The target was molybdenum cofactor guanylyltransferase from Neorhodopirellula lusitana, and the binder was a 67-residue minibinder. The site was made mostly of loops, with a glycine- and proline-lined patch and a hydrophobic surface among many positively charged side chains.

Target sequence: MSIRKAFFLVETISMANRSSCPLLGVVLAGGRSSRMGRCKALLTHTDGTTFLHQAIEQVRPLSEVVACAIAQDQQDVAQIIPADVTTLRDQCDQRGPAEGLLRALEFAASHACVGAFVIPVDVPALGTSELQLVQQSFECFPNDVSCAVSDNSPDRLEPLIAIYPTGLLPSIAALAKSDNRSLYRFIKKHSHHRVPLPPHTLKNVNHPDDWNEPSPHDSKS

Starting binder sequence: MSLNPAESETKNPEGIELFRELYRLFEAGASAAERWAAYGRLASRFNAEEQEDVTDFLHELEVMEAW

A model of the two together, with the target as the first chain:
């Protein structure tokens, strides 16, 4: 075997091991905390790690690049975003999570990512192993939304724990400009796949004192 | 951010008023359980399509809370 053929085989193997689904990991931290009295991104685990930093670290192993989506005026969150994490700011105040998703898909498109892996900050029990199940679904169906559901409530979508294909950028742009910016209804109207996750990993925590054993999200639609 | 109740696809006046009441409860800080209970008291007044529209809205309010 010639040295030239050996180099070609190594280069071919290296390209074949490259991610075929490069993802933007994006933590949505732009929610207003006034209803809850605290910024959820700044809540901490018992070891002092913020919910923001944990969310970043859980999505990072599955991401080509990581970003954090925040509101224009969230300086307290901005100053704790790691230097290697891109800050994406809303362009329109008080437009809900669809605005942050629009910023994420624009960034994903400009960075050759095929999707945006969205996660929120208020699910501190959600880990990389659960997120890998969502990624595996997206790898099988990269033109469709892959969206978490609870194992015990498979009819109930979790739109903030989902991978949105970058090809949906025009549709998300239209949604973000519309009067009804519902991500829940958006996913229902588009081709999507539901990824069951353990209920305790989906527990939302809004205050430190709410960090208890989760009740599953058992509401039936 | 605010969800516009007039954007609901229901033309039933009771449905429009329910969307507005659920949004008022959300803005006032009512829990998801309180909002679902408010719907539950009126659910039998709506057909299956109207019920799906309202339950989709209730789920979106929970998305807004998680954000």
């Amino acid at each position: 075997m010639s040295i030239r053929k050996a180099f070609f085989l190594v280069e071919t193997i290296s390209m074949a091991n490259r991610s075929s689904c490069p993802l933007l990991g994006v933590v949505l931290a732009g929610g207003r905390s006034s209803r809850m009295g605290r910024c959820k991104a700044l809540l901490t685990h018992t070891d002092g790690t913020t919910f923001l930093h944990q969310a970043i670290e859980q999505v990072r192993p599955l991401s080509e690049v990581v970003a954090c989506a925040i509101a224009q005026d969230q300086q307290d969150v901005a100053q704790i975003i790691p230097a290697d994490v891109t800050t994406l700011r809303d362009q329109c105040d008080q437009r809900g999570p669809a605005e942050g998703l629009l910023r994420a898909l624009e960034f994903a498109a400009s960075h050759a990512c095929v999707g945006a892996f969205v996660i929120p900050v208020d699910v501190p029990a959600l880990g990389t192993s659960e997120l890998q199940l969502v990624q595996q679904s997206f790898e099988c169906f990269p033109n469709d939304v892959s969206c978490a559901v609870s194992d015990n409530s498979p009819d109930r979508l979790e739109p903030l724990i989902a991978i949105y294909p970058t090809g949906l950028l025009p549709s998300i742009a239209a949604l973000a400009k519309s009067d009804n910016r519902s991500l829940y209804r958006f996913i229902k109207k588009h081709s999507h796949h539901r990824v069951p996750l353990p209920p305790h990993t989906l527990k939302n925590v809004n205050h430190p004192d709410d960090w208890n054993e989760p009740s599953p999200h058992d509401s039936k639609s | 951010m605010s969800l516009n109740p007039a954007e609901s696809e229901t033309k039933n006046p009771e449905g429009i008023e329910l969307f507005r009441e659920l949004y008022r409860l959300f803005e006032a800080g009512a829990s998801a359980a309180e909002r679902w209970a408010a719907y539950g008291r009126l659910a039998s007044r709506f057909n299956a399509e109207e019920q799906e529209d309202v339950t989709d809205f209730l789920h979106e309010l929970e998305v807004m809370e998680a954000w």

All structures and binding effects described here were computed predictions, not measurements.

The starting binder met the site mainly through helix 3. Its acidic residues paired with target R35, R156, R185 and K188, its V63 lay against target P159, L160 and Y184, and its terminal W67 rested on target G30, G31, G96 and P97. The binder's N-terminal loop reached target D179 and R181. Each candidate was made from the best design so far, called the parent, and compared with it.

## Candidate 1

With M to L at position 1, predicted affinity held about steady. The methionine, at the tip of the N-terminal loop, had only grazed target Q94, R95, G96 and R181. The leucine hydrogen-bonded to Q94 and R181, but through its backbone, so the side chain probably mattered little. The parent was kept.

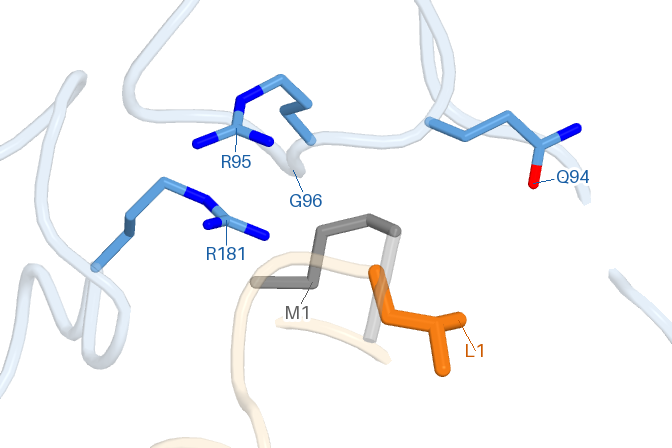
M to L at position 1 near target Q94, R95, G96 and R181, with the old side chain gray, the new one orange and target residues blue. Throughout, dashed lines are the polar contacts of just the one model drawn; some don't hold up in repeat predictions, and the text doesn't count them.

## Candidate 2

Compared with the parent, the binder carrying A to I at position 66 showed a large loss of predicted affinity. The alanine, late in helix 3, had sat just within reach of target K40, P120, D122, L160 and N204. The variant could not be placed on the target with confidence, perhaps because a branched side chain was too bulky for that space. The edit was dropped.

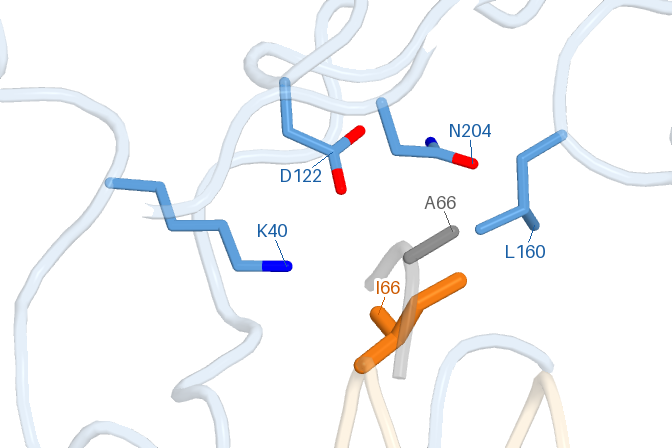
A to I at position 66, with target K40, D122, L160 and N204.

## Candidate 3

As for S to A at position 2, F to Y at position 26 and E to S at position 60, predicted binding improved. Binder A2 kept a backbone hydrogen bond to target R181 and added packing against R95, while neighboring L3 settled on target S182. In helix 1, Y26 lacked the phenylalanine's contacts with target R35. In helix 3, S60 retained the hydrogen bond to target S182 but gave up the glutamate's bonds to the backbone of L183 and Y184. No single edit could be credited, and all three passed into the new parent.

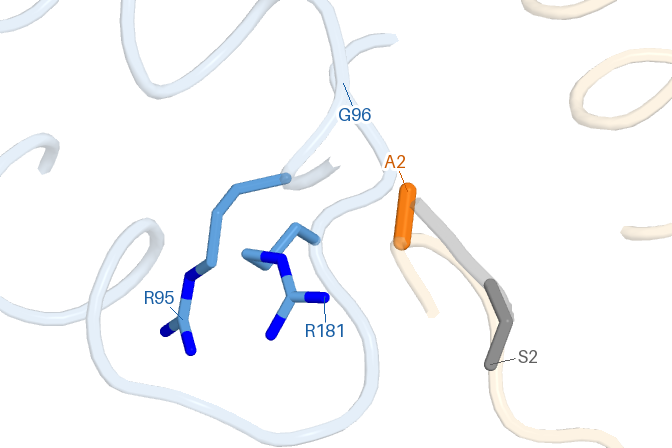
S to A at position 2, with target R95, G96 and R181.

## Candidate 4

When the binder carried A to E at position 30, its predicted affinity stayed about the same. Neither residue made lasting contact with the target from this loop, so the added charge apparently found no partner. The parent was unchanged.

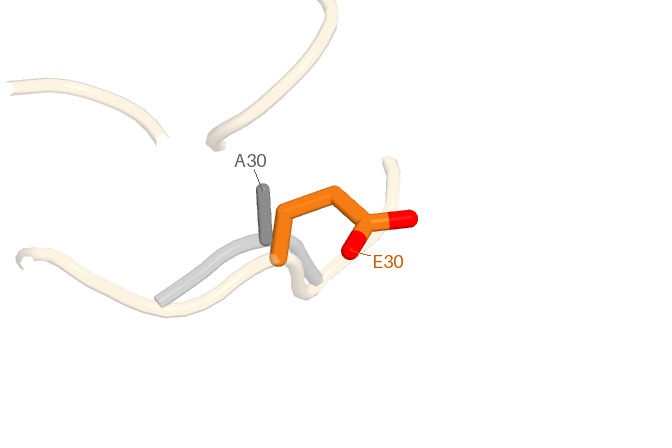
A to E at position 30, with no target residue near enough to draw.

## Candidate 5

Relative to the parent, the binder with E to Y at position 7 gained predicted affinity. The glutamate, in the N-terminal loop, had pressed against target D179, bringing two negative charges together. The tyrosine lay instead against target N180 and R185, and binder D53 gained a backbone hydrogen bond to R185. Relief of the repulsion and the ring's new packing may both have helped. This became the parent.

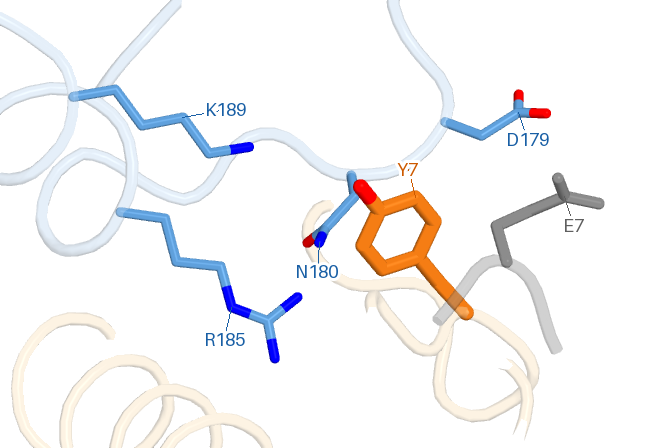
E to Y at position 7, with target D179, N180, R185 and K189.

## Candidate 6

In the case of G to T at position 29, R to D at position 35 and W to L at position 67, predicted binding suffered badly. In the parent, binder G29 had brushed target R35, and binder R35 in helix 2 had sat near that same positive charge. W67 had covered the target's glycine and proline patch. The variant had no reliable modelled placement, so any benefit from reversing the charge could not be seen. Losing the tryptophan was a plausible cause, though it was not isolated here. None of the edits was kept.

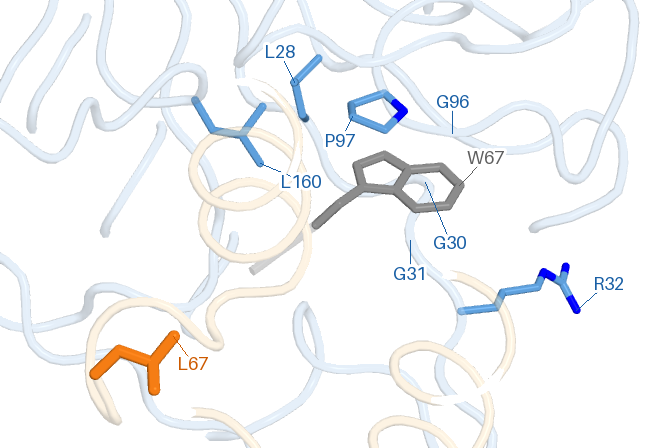
W to L at position 67, with the variant laid onto the parent's pose beside target L28, G30, G31, R32, G96, P97 and L160.

## Candidate 7

With N to A at position 4, E to G at position 27 and E to Q at position 52, predicted affinity fell sharply. Binder N4 had shared a backbone hydrogen bond with target D179, whereas A4 made no stable contact, and binder M1 and A2 also lost their hold on target R181. Neutral Q52 gave up the salt bridge to target K188. Position 27 stayed clear of the target, although glycine could have loosened helix 1. New contacts from W67 to target L28, R32 and S33 evidently did not compensate. The parent stood.

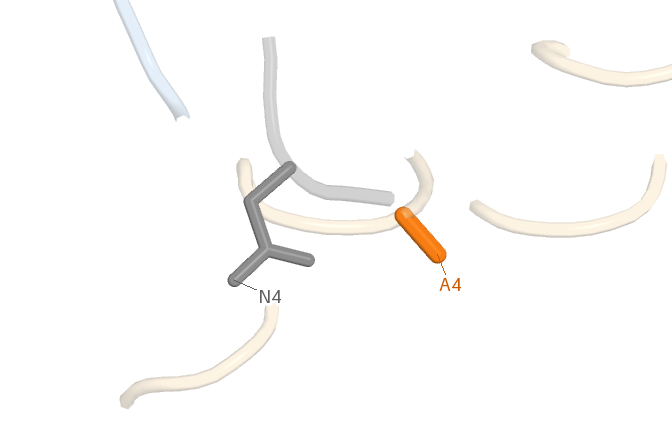
N to A at position 4, with the old binder laid onto the new pose and no target residue near enough to draw.

## Candidate 8

Against the parent, the binder carrying W to M at position 67 showed a large drop in predicted affinity. The methionine still touched target G30, G31 and P97, but traded G96 for L160, and binder E65 lost its salt bridge to target R35. Glycines leave the backbone exposed, and a broad, flat ring probably covered that surface better than a thin, flexible chain. The tryptophan stayed.

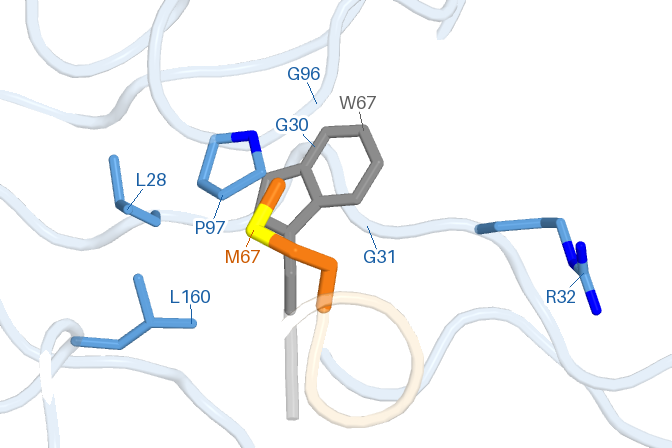
W to M at position 67, with target L28, G30, G31, R32, G96, P97 and L160.

## Candidate 9

As for W to N at position 67, predicted binding was far weaker. No dependable pose emerged for the variant. A small polar side chain presumably could not replace the ring over target G30, G31, G96 and P97, which fitted the results with methionine and leucine. The edit was discarded.

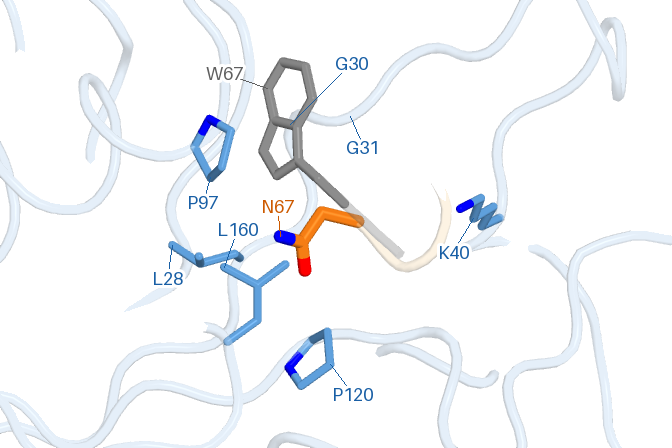
W to N at position 67, with the variant laid onto the parent's pose beside target L28, G30, G31, K40, P97, P120 and L160.

## Candidate 10

When the binder carried L to W at position 3, its predicted affinity fell. The leucine had rested on target S182, while the tryptophan only skimmed Q94, G96, R181 and S182. Farther off, binder W67 gained contact with target L160, but V63 came away from target Y184 and E65 lost its salt bridge to target R35. The larger ring may have shifted the binder without finding a good seat itself. The leucine was retained.

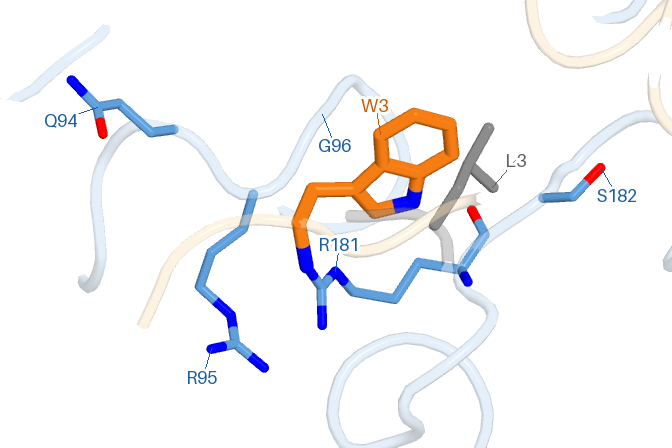
L to W at position 3, with the old binder laid onto the new pose beside target Q94, R95, G96, R181 and S182.

## Candidate 11

Compared with the parent, the binder with F to R at position 19 gained predicted affinity. The phenylalanine in helix 1 had made only slight contact with target R185, and the arginine made none that persisted. Binder N4 acquired a backbone hydrogen bond to target N180. The contacts at position 19 did not explain the gain, which may have been indirect. This became the parent.

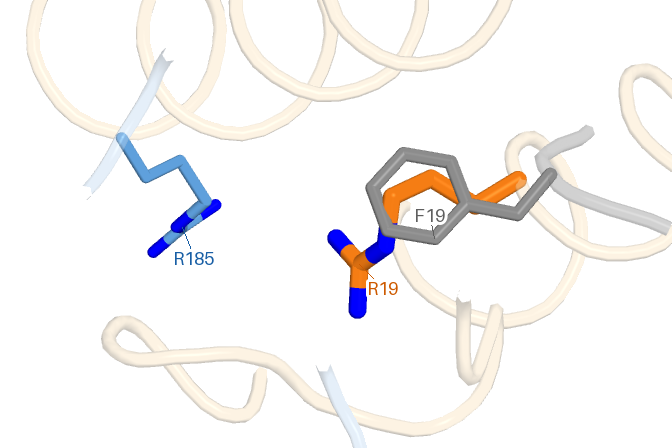
F to R at position 19, with target R185.

## Candidate 12

In the case of A to F at position 30, predicted binding was essentially unaffected. The alanine had just reached target R35 in this parent, and the phenylalanine found no regular partner. Binder Y7 lost its packing on target R185 at no evident cost. As with glutamate earlier, position 30 seemed to lie outside the working interface. The edit was not kept.

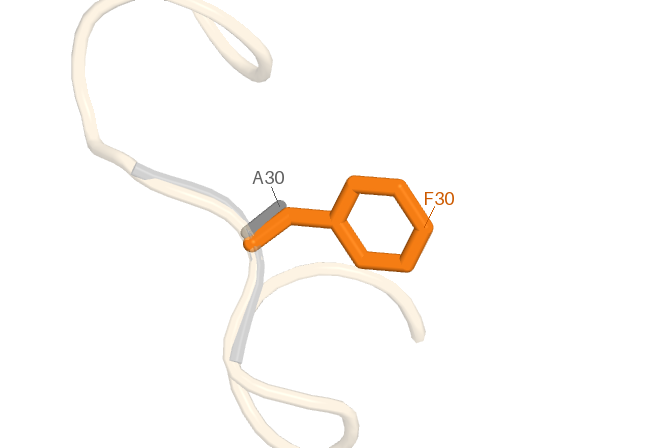
A to F at position 30, with no target residue near enough to draw.

## Candidate 13

With L to M at position 3, D to N at position 56 and V to I at position 63, predicted affinity dropped steeply. Binder M3 lay on target S182 as the leucine had. N56 reduced the salt bridge with target K188 to a hydrogen bond, while adding contact with Y184. I63 kept target P159 and L160 but lost Y184, and binder E65 lost its backbone bond to target K40. The missing charge or the extra bulk in helix 3 could have been responsible, but the edits were not separated. The parent remained.

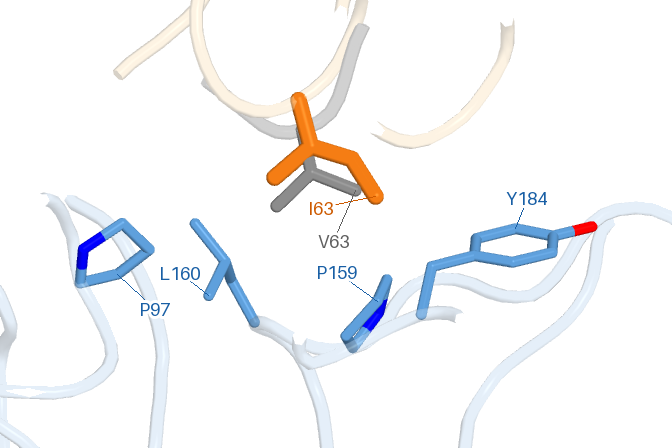
V to I at position 63, with target P97, P159, L160 and Y184.

## Candidate 14

Relative to the parent, the binder carrying E to M at position 62 showed no real change in predicted affinity. The glutamate in helix 3 had formed a salt bridge with target R156, which the methionine scarcely reached. That pair apparently contributed little, as is common when water competes for charged groups. The parent was kept.

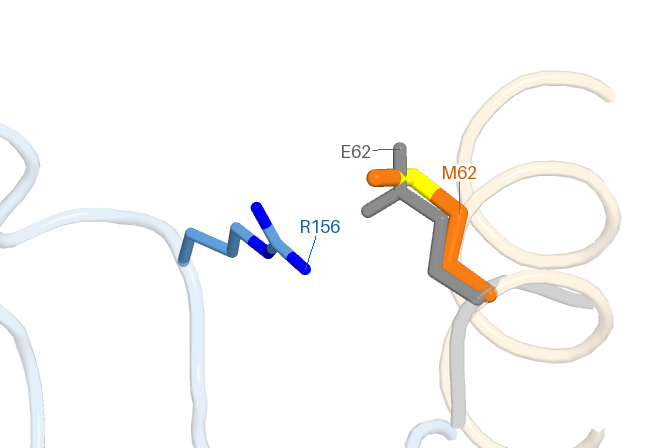
E to M at position 62, with target R156.

## Candidate 15

As for Y to D at position 26, D to A at position 56 and E to Q at position 65, predicted binding suffered. Binder Y26, which in this parent lay against target R35, gave way to an aspartate that formed a salt bridge with it. Q65, however, held R35 by only a hydrogen bond and lost the backbone link to target K40. A56 packed on target Y184 and R185 but could not pair with K188, and binder V63 again left Y184. The new charge pair seemingly did not offset the losses in helix 3, though no edit could be singled out. All three were dropped.

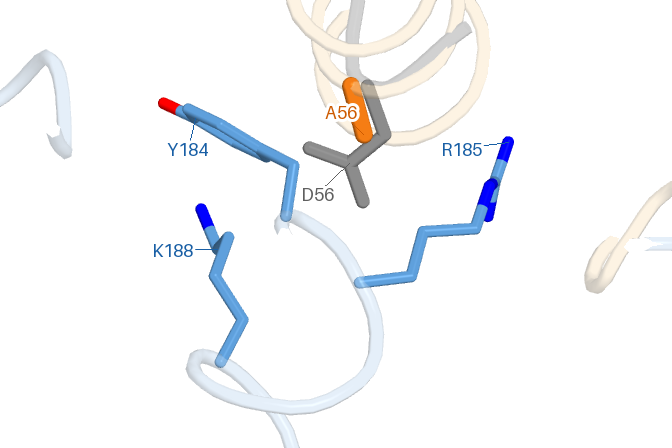
D to A at position 56, with target Y184, R185 and K188.

## The resulting design

The best design was candidate 11, with a confidently modelled interface and far better predicted binding than the start. It carried S to A at position 2, E to Y at position 7, F to R at position 19, F to Y at position 26 and E to S at position 60.

Final binder sequence: MALNPAYSETKNPEGIELRRELYRLYEAGASAAERWAAYGRLASRFNAEEQEDVTDFLHSLEVMEAW

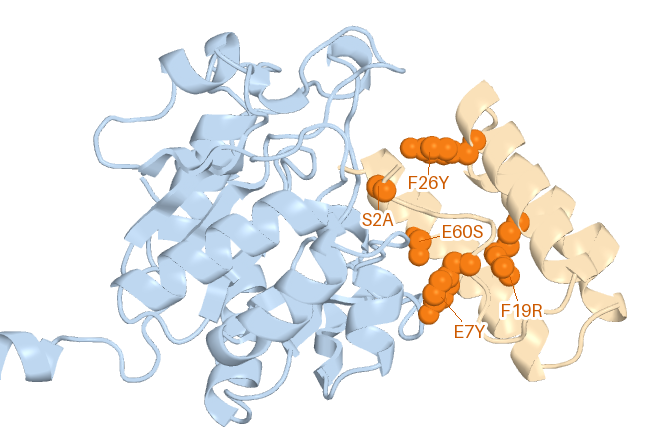
The final complex, with the target pale blue, the binder pale orange and side chains that differ from the start as orange spheres.

## What the target wanted from a binder

The predictions favored a binder anchored by the end of helix 3, with tryptophan at position 67 over the target's glycine and proline patch and a small residue at position 66. Valine at position 63 against target P159, L160 and Y184 also seemed worth preserving. So did acids at positions 52 and 56 facing target K188 and at position 65 facing target R35, although these four positions were only edited alongside others. The charge at position 62 was dispensable, and position 30 tolerated very different side chains.

In the N-terminal loop, the predictions favored tyrosine over glutamate at position 7, leucine over tryptophan at position 3, and intact hydrogen bonds to target D179, N180 and R181. Arginine was preferred at position 19 for unclear reasons. The main things to avoid were a smaller, nonaromatic residue at position 67, added bulk at positions 3 and 66, and a negative charge pressed against target D179.